# Shaping a minibinder against a Mesorhizobium HTH protein

A phenylalanine lies on a strand of the target, an HTH domain-containing protein from Mesorhizobium, offering its ring to a 91-residue helical minibinder. The rest of the site takes in neighbouring strand and loop residues and a largely nonpolar helix near the C-terminus. All structures and binding effects described here are computed, not measured.

Target sequence, possibly one domain of the protein: MATKKQLERQPSYKEQVYEALATRDAYPVDELAGELGVSQATVEVRIEELQRMNVPVFCGNIEGERMYVIPCGPPSLKEFVLSLMD

Starting binder: SAREEFKRIGREVLKTLGFSEEDAKETAELILKLEAKKALKIVRFIKGIAKSMENVYGKSPEGRKKAEKALRLAEELEKAAKKVIEEKESQ

Co-folded model of the target and the binder:
Amino acid sequence: MATKKQLERQPSYKEQVYEALATRDAYPVDELAGELGVSQATVEVRIEELQRMNVPVFCGNIEGERMYVIPCGPPSLKEFVLSLMD
Amino acid sequence: SAREEFKRIGREVLKTLGFSEEDAKETAELILKLEAKKALKIVRFIKGIAKSMENVYGKSPEGRKKAEKALRLAEELEKAAKKVIEEKESQ
Repeated sequence: MATKKQLERQPSYKEQVYEALATRDAYPVDELAGELGVSQATVEVRIEELQRMNVPVFCGNIEGERMYVIPCGPPSLKEFVLSLMD
Repeated sequence: SAREEFKRIGREVLKTLGFSEEDAKETAELILKLEAKKALKIVRFIKGIAKSMENVYGKSPEGRKKAEKALRLAEELEKAAKKVIEEKESQ
């Protein structure tokens, strides 16, 4: 559990990546990199770190675009599929 | 029927990947409402997710078995999707 002073510090890039991923159903890697102001390669390194910690961040492709998903988060795969229905 | 087979397999693969029972059931049903090309793209997306499961859980024998199950089910799901599409196009 973080102390009061630690709570006032900026989150690490790894924490920022996780927090961003938890807000969406499926997250395109280029949009995630843009939101965080870093390269796609940096995002992917941080995701690999999360995966090594057994955080369930999975990667899929749709139309050649890599997208990341966390299945246990509040956003649901259902909502992503609904967004593809015109 | 091919549609019921798709829904059964879809629920099972999504549950194996860690989605809730409700999300898995609803998502499998929604995929069948997509146009055929979009439905196949989502099924292939799920297959990619199943392939990536090894990176998360592949360190233990239990995790590797789960990842292998997910990938096998995702391949079966793609076959089931193609059957649904073929039946629809033959009408």

That phenylalanine is target Phe58. Every substitution is made in the binder, and each variant is compared with the template, the best design up to that point.

## 1. Positions 19, 33 and 45

This variant has aspartate in place of Phe19, glutamine in place of Lys33 and valine in place of Phe45. Loop residue Phe19 rests on target Pro71 and Leu77, while Lys33 grazes target Met85. Phe45, in helix 3, covers target Gly60, Asn61, Met67 and Phe80.

Predicted affinity is lower, and no reliable pose emerges. Removing two rings from mostly nonpolar surfaces is a plausible cause, though the substitutions cannot be judged separately.

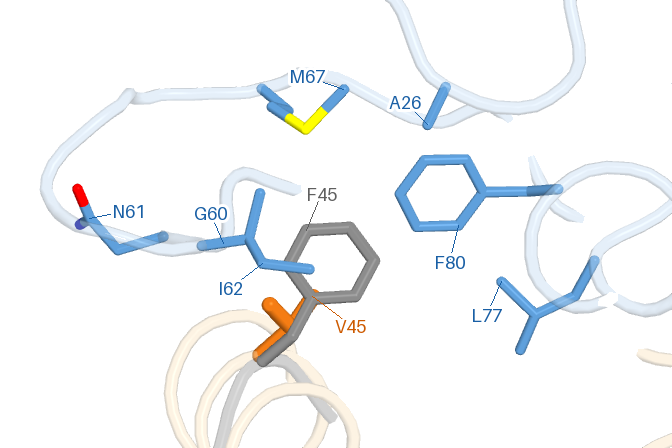
Valine in place of Phe45, overlaid on the earlier pose near target Gly60, Asn61, Met67 and Phe80, with the old side chain gray, the new one orange and target residues blue. Dashes in these pictures mark polar contacts in a single prediction; some don't hold up in repeat predictions, and the text doesn't count them.

## 2. Positions 23 and 41

Phenylalanine goes in place of both Asp23 and Lys41. Asp23, in helix 2, touches target Ser76 and hydrogen-bonds to the backbone of target Leu77 and Lys78. Lys41, in helix 3, forms a salt bridge with target Glu63.

The variant is predicted to bind far worse, and its placement is uncertain. Phenylalanine can supply neither polar interaction, which may explain the loss.

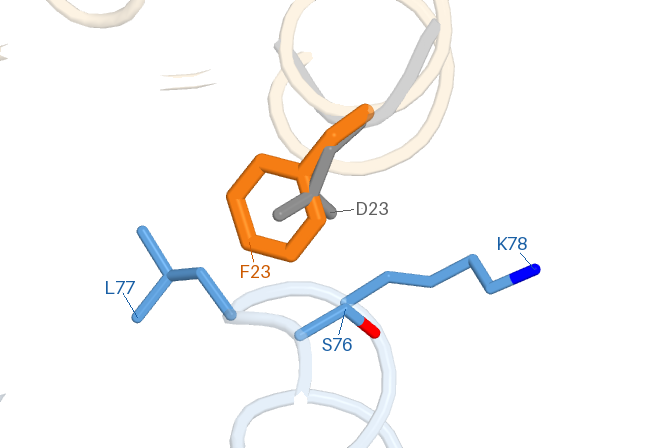
Phenylalanine in place of Asp23, overlaid on the earlier pose beside target Ser76, Leu77 and Lys78.

## 3. Position 19

Tryptophan in place of Phe19 enlarges the ring that meets target Pro71 and Leu77.

The predicted effect is positive, and this variant becomes the template. Trp19 keeps those partners and also reaches target Val69 and Ser76. Broader coverage probably outweighs what is lost nearby: the backbone hydrogen bonds made by binder Asp23, and the contact of binder Leu14 with target Leu77.

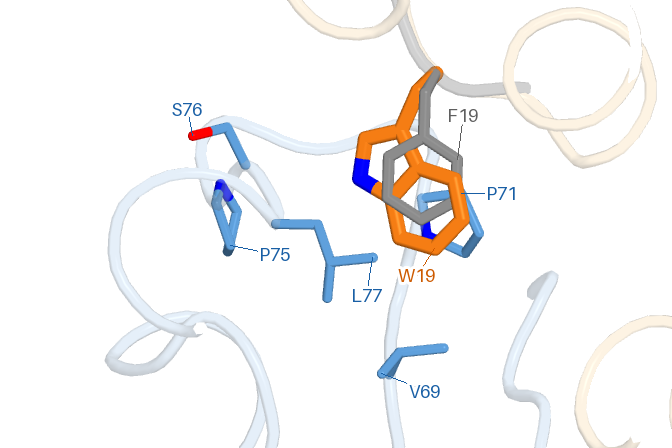
Tryptophan in place of Phe19, with target Val69, Pro71, Ser76 and Leu77.

## 4. Position 49

Here leucine stands in place of Ile49, a helix 3 residue lying against target Phe58 and Val69.

Predicted affinity is much higher, so the leucine is carried forward. It retains both contacts, adds packing against target Cys59 and keeps the backbone hydrogen bond to that residue. Binder Leu17 now reaches target Phe58 as well. Leucine branches farther from the backbone than isoleucine, which probably suits both the binder's helix and the contour of the target's strand.

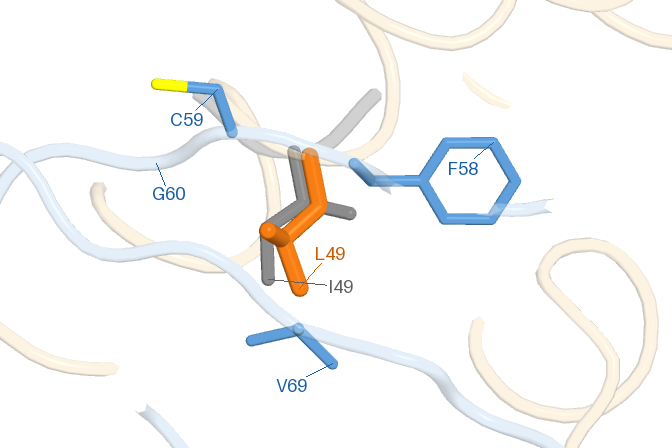
Leucine in place of Ile49, with target Phe58, Cys59 and Val69.

## 5. Positions 2 and 23

The substitutions are leucine in place of Ala2, which has no lasting target contact, and asparagine in place of Asp23, which now only brushes target Ser76.

The pair is superior by the score and enters the template. Asn23 settles against target Ser76, while Leu2 stays clear of the interface. A neutral amide may be easier to bury than a carboxylate that has lost its hydrogen bonds, but a contribution from Leu2 cannot be excluded.

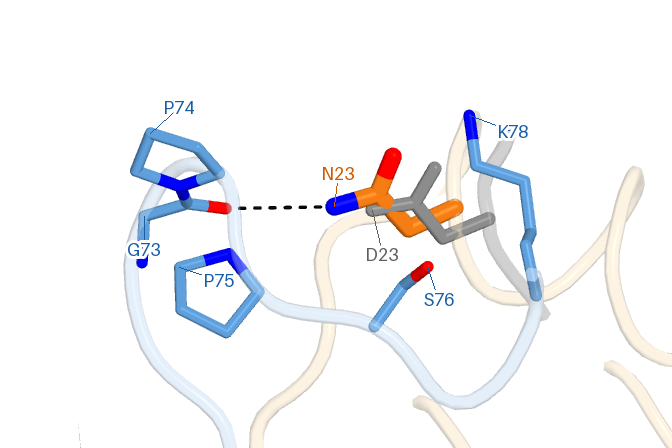
Asparagine in place of Asp23, with target Pro75, Ser76 and Lys78.

## 6. Position 61

Glutamate is tried in place of Pro61, a helix 4 residue with no regular partner on the target.

Predicted affinity is essentially unchanged, and the template stays as it is. The glutamate finds no partner either, consistent with a position outside the interface.

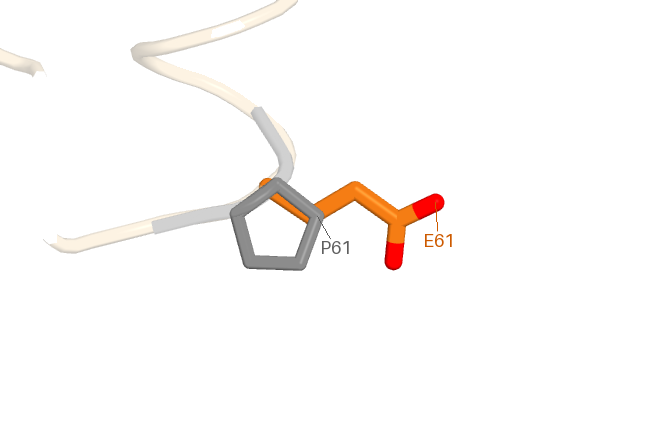
Glutamate in place of Pro61, with no target residue near enough to be drawn.

## 7. Positions 19, 35 and 61

This variant combines phenylalanine in place of Trp19, serine in place of Glu35 and glutamate in place of Pro61. Only Trp19 touches the target consistently, at Val69, Pro71, Ser76 and Leu77.

It is predicted to bind better, and all three substitutions are kept. Phe19 gives up target Val69 but holds the others. Binder Lys38 gains a salt bridge to target Asp86, and binder Phe45 reaches target Ile62. Since Glu61 made little difference alone, the gain probably involves position 19 or 35. Removing the negative charge at 35, for instance, might free Lys38 to pair with the target.

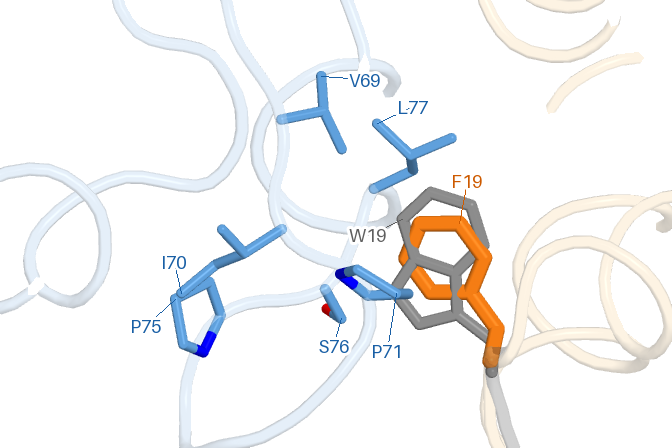
Phenylalanine in place of Trp19, with target Val69, Pro71, Ser76 and Leu77.

## 8. Positions 23 and 33

Helix 2 receives phenylalanine in place of Asn23, which contacts target Ser76, and valine in place of Lys33, which lies along target Met85.

The predicted effect is strongly negative. Phe23 spreads over target Ser76, Leu77 and Lys78, and Val33 still meets target Met85, but binder Ile31 and Leu34 both lose target Val81. A bulky ring at the start of the target's helix may lever the binder away. That would fit variant 2, although neither variant tests the ring alone.

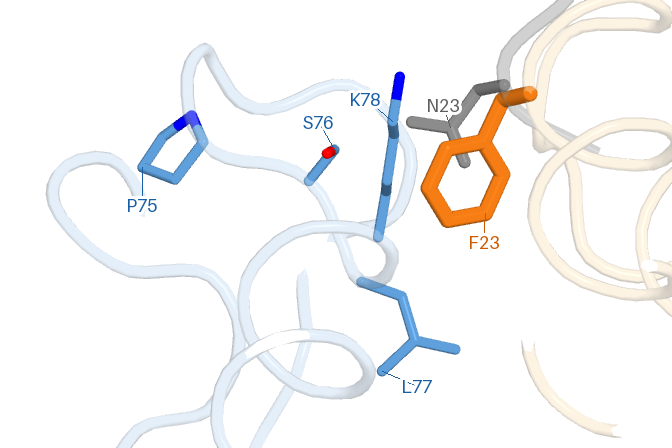
Phenylalanine in place of Asn23, with target Ser76, Leu77 and Lys78.

## 9. Positions 26, 34 and 41

The changes are aspartate in place of Glu26, phenylalanine in place of Leu34 and arginine in place of Lys41. Glu26 pairs with target Lys78, and loop residue Leu34 touches target Val81, Leu84 and Met85. Lys41 lies against target Ile62 and pairs with target Glu63.

Together they are expected to hurt binding. Both salt bridges survive and Phe34 keeps the leucine's partners, but Arg41 no longer packs against the target. Binder Leu30, Ile31 and Ile42 lose contacts with target Lys78, Val81 and Phe80, respectively. New hydrogen bonds to the backbone of target Lys78 apparently do not repay the poorer packing.

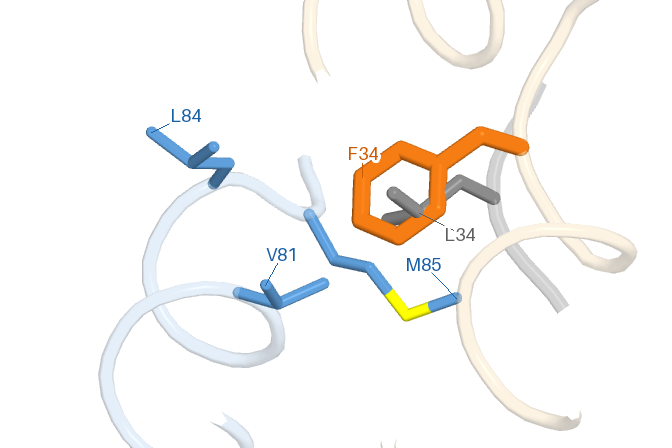
Phenylalanine in place of Leu34, with target Val81, Leu84 and Met85.

## 10. Positions 19 and 52

Isoleucine in place of Phe19 is paired with leucine in place of Ser52. Phe19 covers target Pro71, Ser76 and Leu77, and Ser52, in helix 3, hydrogen-bonds to the backbone of target Cys59.

The variant is far inferior by the score and has no dependable pose. Leucine lacks the hydroxyl for that bond and may crowd the strand, while isoleucine lacks a flat ring face. Either could be responsible.

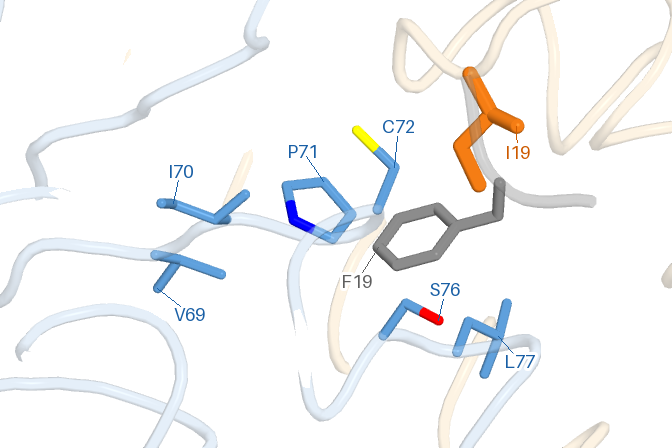
Isoleucine in place of Phe19, with target Pro71, Ser76 and Leu77.

## 11. Positions 17, 19 and 45

This variant carries alanine in place of Leu17, isoleucine in place of Phe19 and methionine in place of Phe45. Leu17, in helix 1, touches target Phe58, and Phe19 sits by target Pro71, Ser76 and Leu77. Phe45 spans target Gly60, Asn61, Ile62, Met67, Val69 and Phe80.

Predicted affinity is much lower, with the binding geometry unresolved. Each change gives up nonpolar bulk or a rigid ring, so the losses may add up.

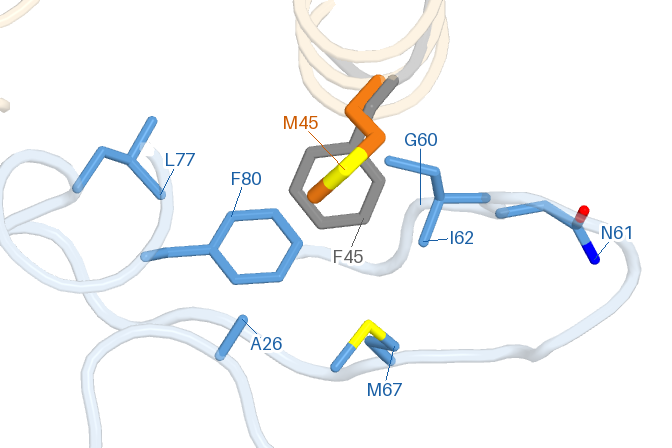
Methionine in place of Phe45, overlaid on the earlier pose near target Gly60, Asn61, Ile62, Met67 and Phe80.

## 12. Positions 19 and 56

Tyrosine goes in place of both Phe19, beside target Pro71, Ser76 and Leu77, and Val56. The valine, late in helix 3, nestles among target Gln51, Asn54, Pro56 and Phe58.

The variant is predicted to bind worse. Tyr19 keeps the old contacts and adds target Pro75, whereas Tyr56 retains only target Gln51. This suggests that the ring is too large for the valine's niche, though the hydroxyl at 19 may also carry a cost.

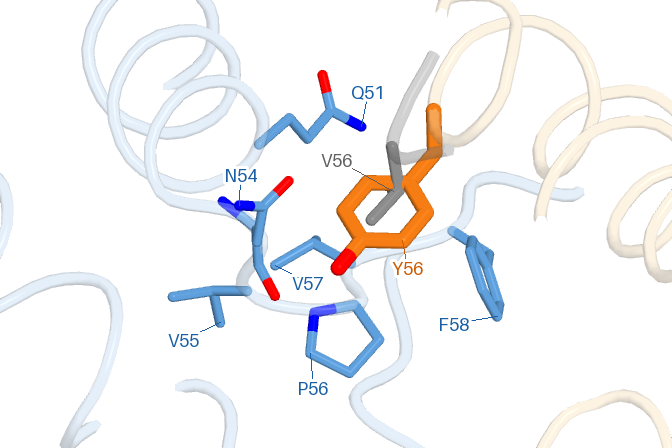
Tyrosine in place of Val56, with target Gln51, Asn54, Pro56 and Phe58.

## 13. Positions 37, 49 and 88

The substitutions are serine in place of Lys37, isoleucine in place of Leu49 and leucine in place of Lys88. Neither lysine has a persistent target contact, while Leu49 meets target Phe58, Cys59 and Val69.

The predicted effect is large and negative. Ile49 loses the packing against target Cys59, and the other new residues remain off the interface. The result mirrors variant 4, making position 49 the likeliest cause.

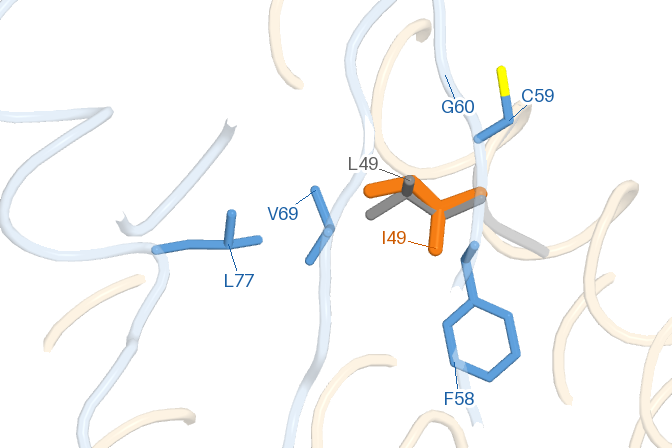
Isoleucine in place of Leu49, with target Phe58, Cys59 and Val69.

## 14. Position 31

Glutamine in place of Ile31 puts an amide where helix 2 leans on target Val81.

Predicted affinity is lower. Gln31 only skims the valine, and binder Phe45 loses target Ile62. A polar side chain is probably a poor partner for this hydrocarbon surface.

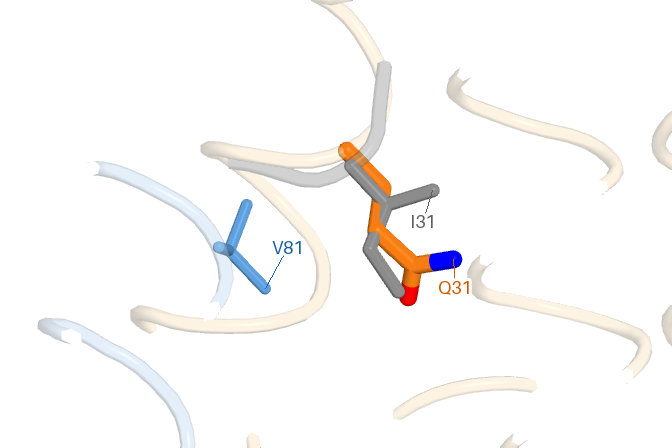
Glutamine in place of Ile31, with target Val81.

## 15. Position 57

Leucine is tried in place of Tyr57, which lies against target Phe58 at the end of helix 3.

The variant is predicted to bind far worse. Leu57 still touches target Phe58, but binder Val56 loses target Asn54 and Pro56, and binder Phe45 loses target Ile62. The tyrosine may offer a ring-to-ring interaction that also steadies its neighbour, which leucine cannot reproduce.

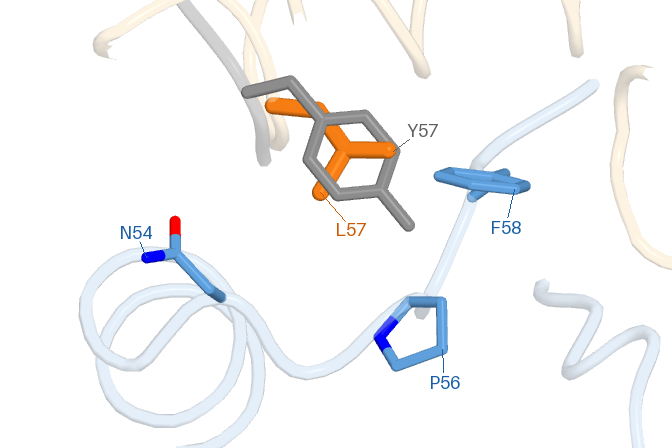
Leucine in place of Tyr57, with target Asn54, Pro56 and Phe58.

## 16. Position 34

This variant has methionine in place of Leu34, the loop residue against target Val81, Leu84 and Met85.

The substitution is expected to hurt binding. Met34 keeps the same partners, yet binder Lys33, Ile42 and Phe45 lose target Met85, Phe80 and Ile62, respectively. Leucine's compact branched shape may hold the region together better than a flexible chain or the ring of variant 9.

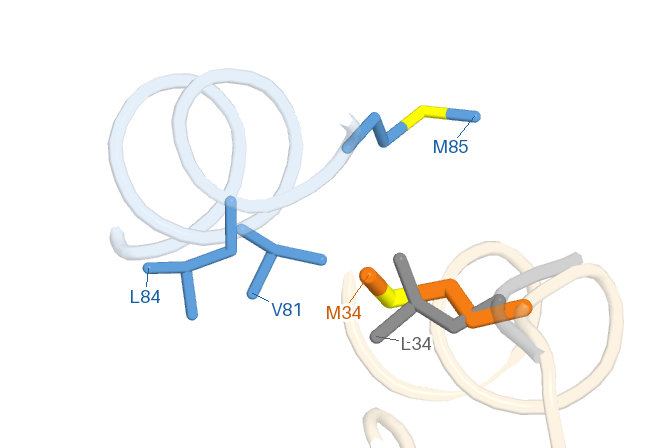
Methionine in place of Leu34, with target Val81, Leu84 and Met85.

## The resulting design

Variant 7 is the best overall. It is predicted to bind far better than the starting binder, and its interface is modelled with confidence. It differs by Leu2, Asn23, Ser35, Leu49 and Glu61, with position 19 back to phenylalanine.

Final binder: SLREEFKRIGREVLKTLGFSEENAKETAELILKLSAKKALKIVRFIKGLAKSMENVYGKSEEGRKKAEKALRLAEELEKAAKKVIEEKESQ

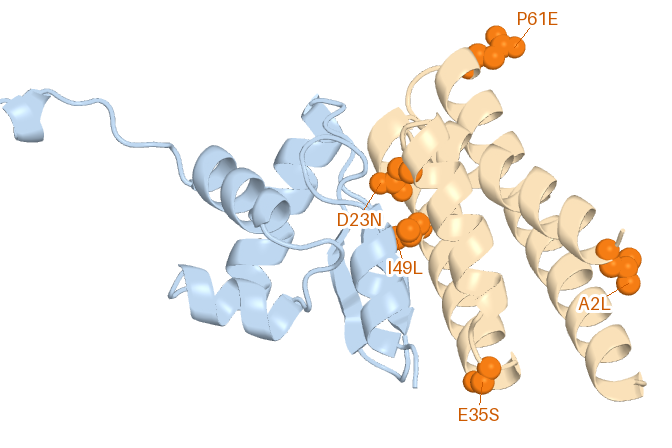
The final complex, with the target pale blue, the binder pale orange and side chains that differ from the start as orange spheres.

## What the target asks of a binder

Around target Phe58 and Cys59, the predictions favor leucine over isoleucine at binder position 49 and tyrosine over leucine at 57, both supported by single substitutions. Along the target's C-terminal helix, they favor nonpolar isoleucine at 31 and leucine at 34.

Position 19 does best with phenylalanine or tryptophan against target Pro71 and Leu77. Evidence from combined substitutions also supports keeping Phe45 across target Gly60 to Ile62 and Phe80, Leu17 beside target Phe58, a compact valine at 56, and small polar residues at 23 and 52. In the final model, salt bridges flank this core, joining binder Glu26, Lys38 and Lys41 to target Lys78, Asp86 and Glu63, respectively.

The predictions disfavor designs that remove the rings at 19, 45 or 57, add rings at 23 or 56, or put glutamine at 31. Throughout, they favor side chains whose shape leaves their neighbours' contacts intact.